Designing an antibody Fv against a Bola-like protein

The target is a Bola-like protein from Dikarya: MFRATGITKLQSSATRFLNAQTTTRRSYTQILSDLERQIHTKLMRSHLQPTSLEVSDISGGCGSMFAINIVSPEFKGLGMVKQHKLVNEVLKEEIKGWHGLQLSTKAE

The starting Fv, numbered sequentially along each chain: VH: EVQLVESGGGLVKPGGSLRLSCAASGYTFDLVQAHWVRQAPGKGLEWIGYIGLYNDRTHYNEKFKTRFTISVDKAKNSAYLQMNSLRAEDTAVYYCTRTSLTSPALIYWGQGTLVTVSS VL: DIQMTQSPSSLSASVGDRVTITCRASEDIDGRLAWYQQKPGKVPKLLIYDASTLQTGVPSRFSGTGSGTDYTLTISSLQPEDVATYFCQQYRSRLYTFGQGTKLEIK

Co-folded model of the target and the binder:
């Protein structure tokens, strides 16, 4: 009878030690960078597959107002309203918590 | 519930043409992509191409670009695959698929329609 | 084109076994990878997207890992209903490509 019990490999102590050293309390700016990164990742992994993307918190650190500059070939042939609708649908849940969005869309 | 139904498959002779249809029913997103994928009997999946339902632009696997054309009729909630100059190696089950509103993964699949290219 | 190579092409395993299927991309795909399950006589079904995110309704015994060019699908405890062919697929490019598939059987 064969049992599929793998030998558990220990994770590198250096990797855990390094991670522990980098988990110092985040500054207010680092927390905002994480929010910007989350939004950036979501748009980059969307079916829009942008060729250029910039995401910035413009609310003075509150995380409630963003500027987004996005270039996507999926925008080709669309007027600005529809281009913005595509982005807004990807970020539908996030936008519910925002006070504003400055959005620039280009096809190329 | 989203449902995709392919139709139009059948037997066709080499060199012939066939148009496949993919009707969507239930909730249909006009901001997603409609993809076509095929599977030869006993073989793996092969991506053909897509059309953006929002912009009607098409993108193809280069293997098919000169012989196959993807189109949509939004009034009928339908996508089409026009296949020309068919060869025996085009014998396969043809699936229509669609993305979600947020991801390029192929979440919705139809049941497939069989195309047989034989003398 | 980004080519996807799966390993193994087929395997047999017993109920309860841990099963691992690998997928290698010809270039870095930055985690933009999906796994599909196709049971005999059925249509493909999305299991995992973005390399590690389970699609809604997929049992937790399925998991995905990997980065760069190397990706892995794991079934932690094989069940009889998991008999299927499994495909990886990249969407780093607008020109999608699938791996050749891995046929999983119970024996």
């Amino acid at each position: 009878m064969f049992r599929a019990t793998g030998i558990t490999k220990l994770q590198s102590s250096a990797t855990r030690f390094l991670n522990a050293q980098t988990t110092t309390r985040r500054s207010y700016t680092q927390i905002l960078s994480d929010l910007e990164r989350q939004i950036h990742t979501k748009l980059m992994r969307s079916h829009l597959q942008p060729t250029s993307l910039e995401v910035s918190d413009i609310s003075g650190g509150c995380g409630s107002m963003f500027a987004i500059n996005i270039v996507s070939p999926e925008f080709k042939g669309l007027g600005m309203v529809k281009q913005h609708k595509l982005v807004n649908e990807v970020l539908k849940e996030e936008i519910k918590g925002w006070h504003g969005l400055q959005l620039s869309t280009k096809a190329e | 519930e989203v449902q995709l139904v392919e139709s139009g498959g059948g037997l066709v002779k080499p060199g012939g043409s066939l148009r496949l249809s993919c009707a969507a029913s239930g909730y249909t997103f006009d901001l997603v992509q409609a993809h076509w994928v095929r599977q030869a009997p006993g073989k793996g999946l092969e991506w053909i191409g897509y059309i953006g339902l929002y912009n009607d632009r098409t993108h193809y696997n280069e293997k098919f670009k000169t012989r196959f054309t993807i189109s949509v009729d939004k009034a009928k909630n339908s996508a089409y695959l026009q296949m020309n100059s068919l060869r025996a190696e085009d014998t396969a089950v043809y699936y229509c698929t669609r993305t979600s509103l947020t991801s390029p993964a192929l979440i919705y699949w139809g049941q497939g329609t069989l195309v047989t290219v034989s003398s | 084109d980004i080519q996807m190579t799966q390993s193994p092409s087929s395997l047999s395993a017993s109920v309860g076994d841990r099963v691992t299927i690998t997928c290698r991309a010809s270039e870095d795909i930055d985690g933009r990878l999906a796994w599909y399950q196709q049971k005999p006589g059925k249509v493909p079904k999305l299991l995992i997207y973005d390399a590690s995110t389970l699609q809604t309704g997929v049992p937790s015994r399925f998991s995905g890992t990997g980065s760069g060019t190397d990706y892995t699908l794991t079934i932690s405890s094989l069940q009889p209903e998991d008999v299927a062919t499994y495909f990886c697929q990249q969407y780093r490019s607008r020109l999608y490509t699938f791996g050749q598939g891995t046929k999983l059987e119970i024996k």

All structures and outcomes here are computed predictions, and none has been tested by experiment.

Once H:Y54D, H:S100G and H:L101P are introduced, the binder is predicted to bind far more weakly than the starting design, our initial reference. (H: and L: mark the binder's heavy and light chains; unprefixed residues are the target's.) In the reference, H:Y54 of CDR-H2 rests against H47, E74 and L86 and hydrogen-bonds to E74, while H:L101 of CDR-H3 touches E89 and H:S100 grazes H47. The variant has no reliable pose. Aspartate near E74 plausibly brings repulsion, and glycine and proline may reshape CDR-H3.

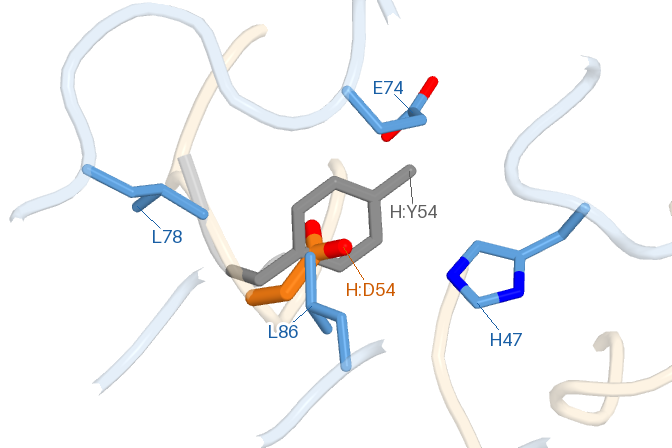
H:Y54D near H47, E74, L78 and L86, with the old side chain gray, the new one orange and target residues blue. These views use one predicted model apiece and draw its polar contacts as dashes; the text follows the consensus of the predictions, so the two can differ.

For H:Y54F, H:S100G and L:D50T, the predicted outcome is a large loss of affinity. Phenylalanine keeps the ring but lacks the hydroxyl that bonds to E74. Threonine removes the negative charge that L:D50, in CDR-L2, holds against R45. The model again cannot place the binder with confidence, and H:S100G, common to both variants, is also a suspect.

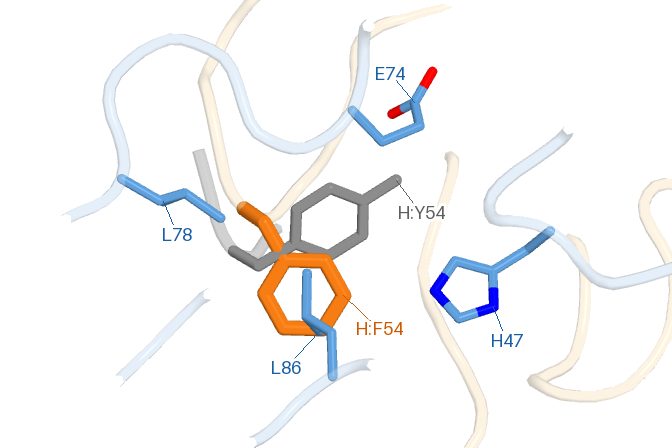
H:Y54F near H47, E74, L78 and L86.

With H:Y54G and L:D50E, the interface is likely much worse than that of the reference. Glycine gives up every side-chain contact of the tyrosine, while glutamate keeps the charge facing R45 but extends its reach. No dependable pose emerges, even with H:S100 intact.

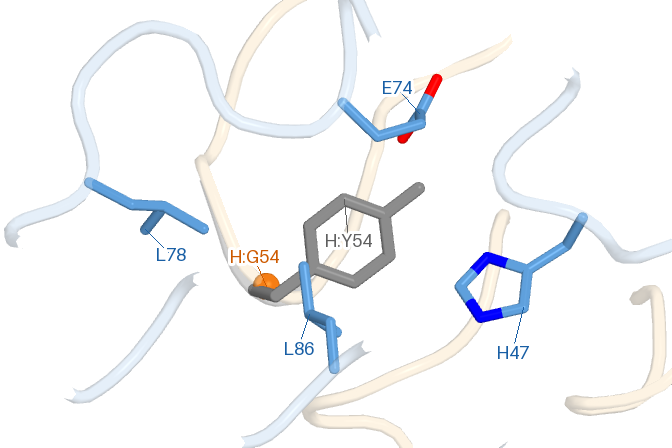
H:Y54G near H47, E74, L78 and L86.

Carrying H:S103Q, L:D50Q and L:Y91S, the modelled complex appears far less stable than the reference. H:S103 only brushes R45 and H47, and L:Y91 of CDR-L3 bonds to Q49 through its backbone. The variant's placement is uncertain. Glutamine at L:50 loses the charge beside R45, but the other changes could equally disturb their loops.

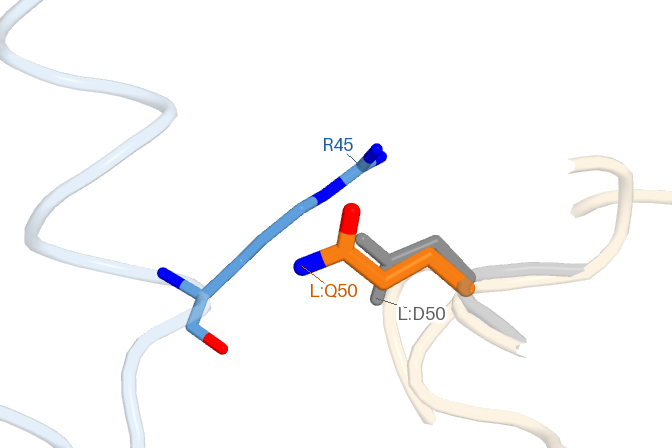
L:D50Q near R45, with the variant laid onto the earlier design's pose.

According to the structural model, H:Q33N with H:N55M greatly decreases binding. In the reference, H:Q33 of CDR-H1 lies against H47 and bonds to its backbone, while H:N55 of CDR-H2 bonds to the backbone of E74 and touches L78. No convincing pose remains. A shorter amide at H:33 may fall short, and methionine cannot replace the hydrogen bonding of an amide.

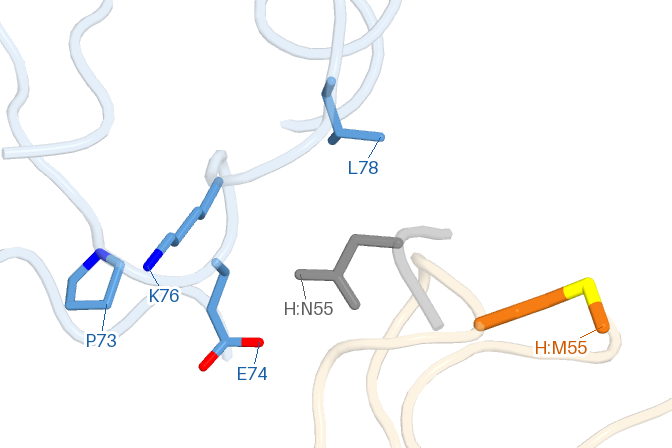
H:N55M near P73, E74, K76 and L78, with the variant laid onto the earlier design's pose.

Setting H:Q33S and H:S100T against the reference gives roughly a tie in predicted binding. The serine bonds to H47, and the threonine grazes it much as H:S100 does. H:V32 gains contact with H47 and H:N55 gains a bond to E74. However, H:L31 loses its hold on H47, L86 and E89, and H:D30 approaches the like-charged E89. Gains and losses seem to cancel, and the reference stays.

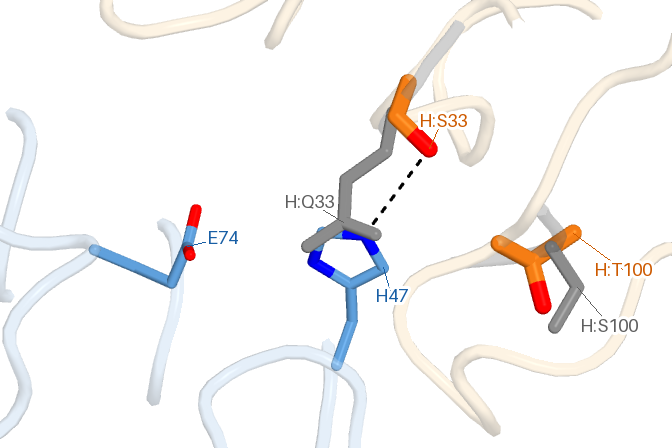
H:Q33S and H:S100T near H47 and E74.

Once H:Y50N and L:Y91A are introduced, the model predicts a weaker binder. H:Y50 of CDR-H2 lies against E74 and hydrogen-bonds to it, whereas the shorter asparagine makes no lasting contact. Alanine at L:91 keeps the bond to Q49, which needs only the backbone. H:T102 gains contact with V90 and framework residue H:K74 no longer sits close to the like-charged K82, yet neither compensates. The lost grip on E74 is the likeliest cause, though it is not tested alone.

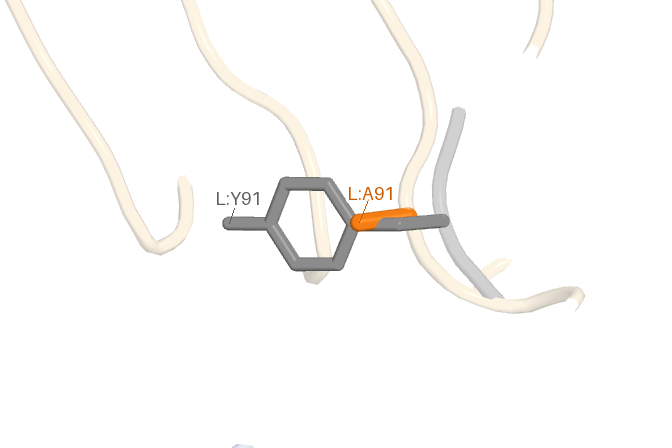
L:Y91A, with no target residue close enough to be drawn.

For H:Y54L, H:S100R and H:L101M, the prediction is a loss of affinity. Leucine is hydrophobic but cannot bond to E74, arginine puts a long, charged side chain where a small one skims H47, and methionine replaces the leucine beside E89. Crowding is possible, but without a trustworthy pose the contacts cannot tell us.

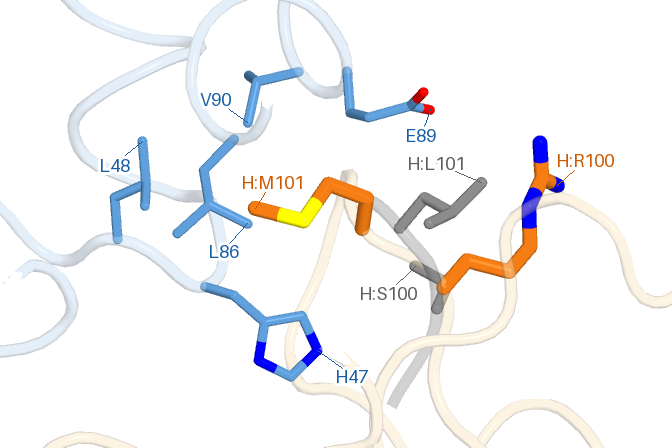
H:L101M and H:S100R near H47, L48, L86, E89 and V90.

With H:R57Y, H:L101Q and L:R32M, the interface is likely far better than that of the reference. H:R57 of CDR-H2 sits against the like-charged K76; tyrosine lies along K76 and G77 without that repulsion. L:R32 of CDR-L1 hardly reaches M44 and R45, while methionine settles against both. H:Q101 only skims H47 and E89.

Elsewhere, H:N55 adds a bond to the backbone of K76, H:Q33 bonds to E74 and H:V32 meets H47, while H:L31 loses its contacts with H47, L86 and E89. A reasonable inference is that neutral side chains suit the positive surface around K76 and R45 better than arginines do, although no single change can claim the gain. All three are carried forward in the new reference.

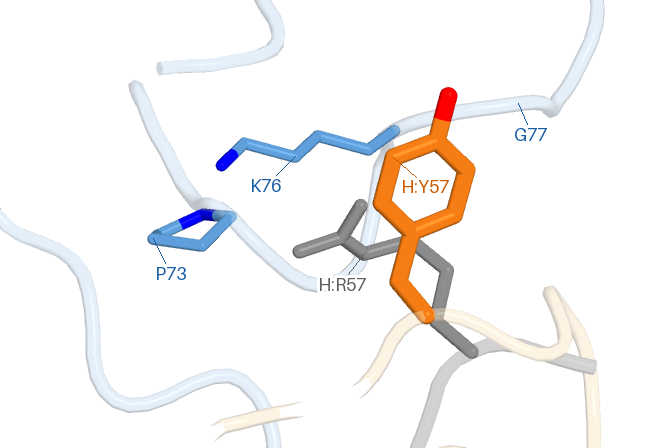
H:R57Y near P73, K76 and G77.

Carrying H:Y57M and H:P104Y, the predicted complex appears much less stable than the reference. Methionine removes the flat ring from K76 and G77. H:P104 of CDR-H3 nestles against R45, S46, H47 and Q49, where a tyrosine may be too bulky and would also free the loop's backbone. The model finds no clear binding mode.

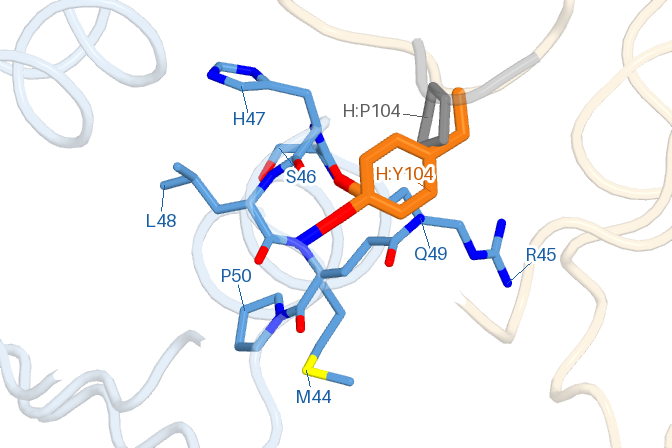
H:P104Y near M44, R45, S46, H47, L48, Q49 and P50.

According to the model, H:N55Q with H:Y57W sharply decreases binding. Both changes keep the chemical class and add size, and the pose becomes unreliable. H:N55 now bonds to the backbone of both E74 and K76. Backbone partners offer little give, so an extra methylene may misplace the amide, and tryptophan may fit poorly against K76 and G77.

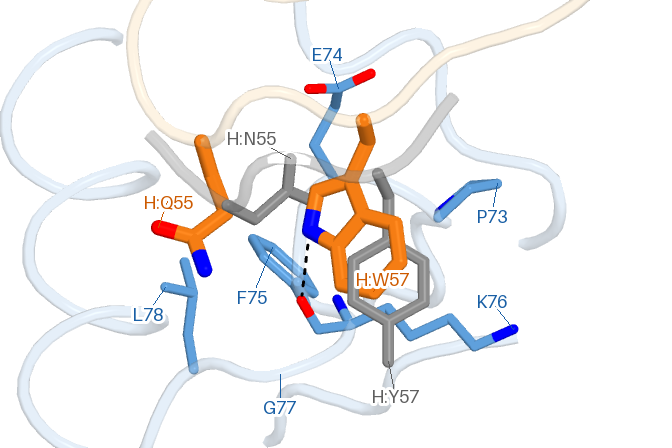
H:N55Q and H:Y57W near P73, E74, F75, K76, G77 and L78.

Between the reference and a variant with H:N55L, L:D30R and L:Y96R, predicted binding strongly favors the reference. Leucine is about the size of asparagine, but its side chain cannot hydrogen-bond. L:D30 of CDR-L1 bonds to R45 through its backbone, so arginine there probably brings like charges together. L:Y96 has only a glancing contact with Q49. No secure pose is available to separate these effects.

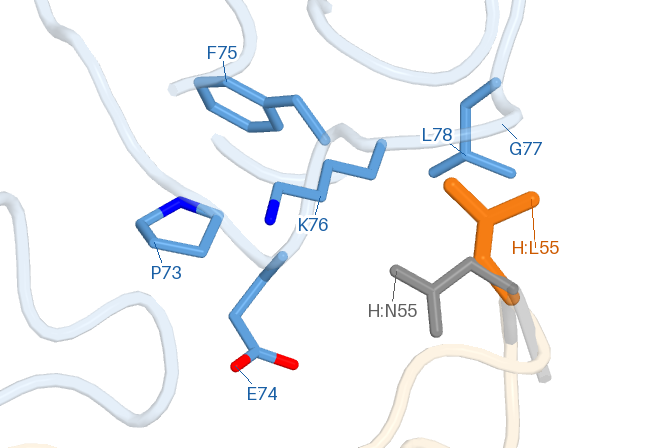
H:N55L near P73, E74, F75, K76, G77 and L78, with the variant laid onto the earlier design's pose.

Once H:Y54E and L:Y91W are introduced, the binder is expected to bind more weakly. In the current reference H:Y54 rests on L86, and glutamate abandons that contact to graze L78 and K82. The tryptophan bonds to the backbone of R45 and lies against Q49, and L:R94 adds a backbone bond to Q49. Meanwhile H:Q33 loses its bond to E74 and H:P104 leaves Q49. The new light-chain contacts apparently do not repay the heavy-chain losses, including the hydrophobic contact with L86.

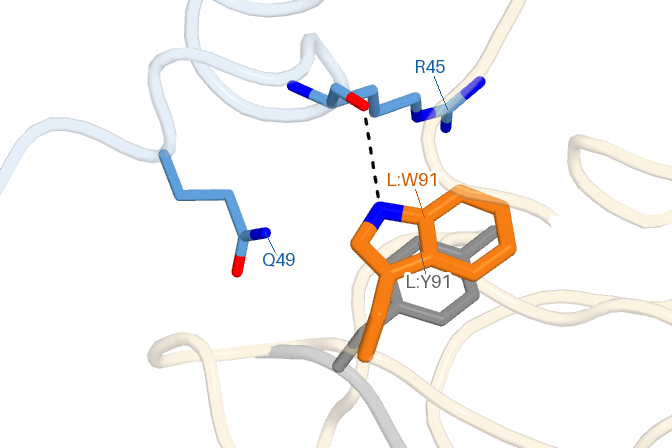
L:Y91W near R45 and Q49.

For H:N55G and L:G31P, the predicted outcome is a large drop in affinity. Glycine removes the amide facing the backbone of E74 and K76, along with the side chain touching L78. Proline stiffens CDR-L1 at a position that just brushes R45. The model cannot settle on a pose. Methionine, glutamine, leucine and glycine at H:55 all accompany large losses, which suggests that asparagine matters, although each comes with other changes.

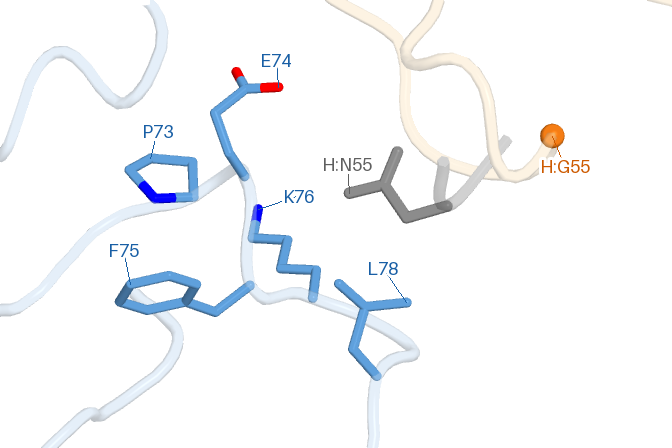
H:N55G near P73, E74, F75, K76 and L78, with the variant laid onto the earlier design's pose.

With H:F29E and H:Q33S, the interface is likely better than that of the reference. Position H:29 makes no lasting target contact before or after. The serine gives up the bond from H:Q33 to E74, and the only new contact is H:Y54 against H47. These contacts do not explain the gain well; CDR-H1 may settle differently. H:Q33S is also part of the earlier tie, so it is not a dependable gain in itself. Both changes enter the reference.

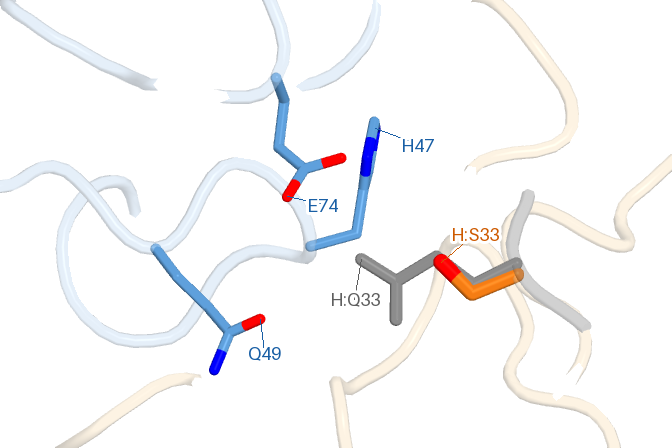
H:Q33S near H47, Q49 and E74.

Carrying H:G52S and H:Y54I, the modelled complex appears more stable than the reference. H:G52 of CDR-H2 has no steady contact, whereas serine offers a hydroxyl that bonds to E74. Isoleucine lets go of H47 but stays on L86. Around them, H:N55 gains contact with E74, H:Y57 with P73, and L:R94 bonds to S72. Tyrosine is therefore dispensable at H:54 in this setting. Hydrophobicity alone is no guarantee, since the phenylalanine and leucine variants lose ground, with different companions and an earlier reference. Both changes are kept, and they share the credit.

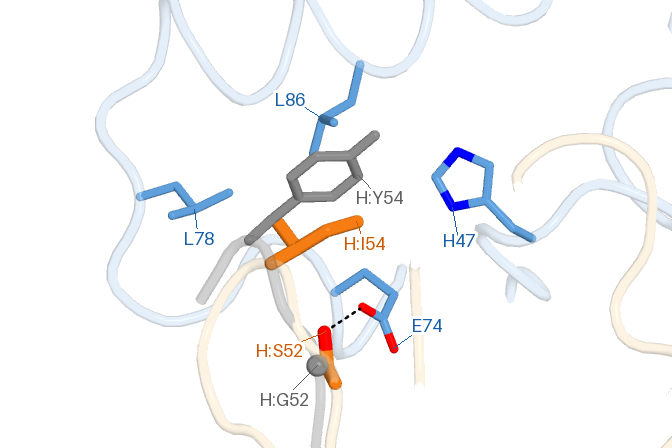
H:Y54I and H:G52S near H47, E74, L78 and L86.

This variant is the best overall and is predicted to bind far better than the start, with a confidently modelled interface. It carries H:F29E, H:Q33S, H:G52S, H:Y54I, H:R57Y, H:L101Q and L:R32M.

Its sequence is: VH: EVQLVESGGGLVKPGGSLRLSCAASGYTEDLVSAHWVRQAPGKGLEWIGYISLINDYTHYNEKFKTRFTISVDKAKNSAYLQMNSLRAEDTAVYYCTRTSQTSPALIYWGQGTLVTVSS VL: DIQMTQSPSSLSASVGDRVTITCRASEDIDGMLAWYQQKPGKVPKLLIYDASTLQTGVPSRFSGTGSGTDYTLTISSLQPEDVATYFCQQYRSRLYTFGQGTKLEIK

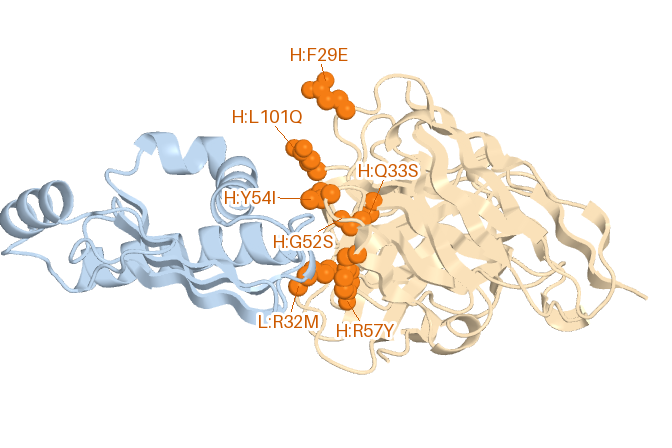
The whole final complex, with the target pale blue, the binder pale orange and side chains that differ from the start as orange spheres.

The predictions favor a binder that holds two neighboring patches of this target. Around E74, they favor hydroxyls at H:50 and H:52 to bond to the glutamate, and asparagine at H:55 to meet the backbone of P73, E74 and K76. Tyrosine at H:57 covers P73 and K76, and a hydrophobic side chain at H:54, isoleucine in the best design, covers L86.

Along the stretch from M44 to Q49, they favor methionine at L:32 against M44 and R45, aspartate at L:50 beside R45, and a compact proline at H:104, with H:V32 and H:Q101 against H47. L:D30 and L:Y91 contribute backbone bonds, and L:R94 links the patches by bonding to L48, Q49 and S72.

The predictions argue against positive charge facing R45 or K76, acidic residues or glycine at H:54, shortening H:Y50, replacing H:N55 or L:D50, and added bulk at H:104. Because these lessons come from combined changes, each is an inference about what the model prefers.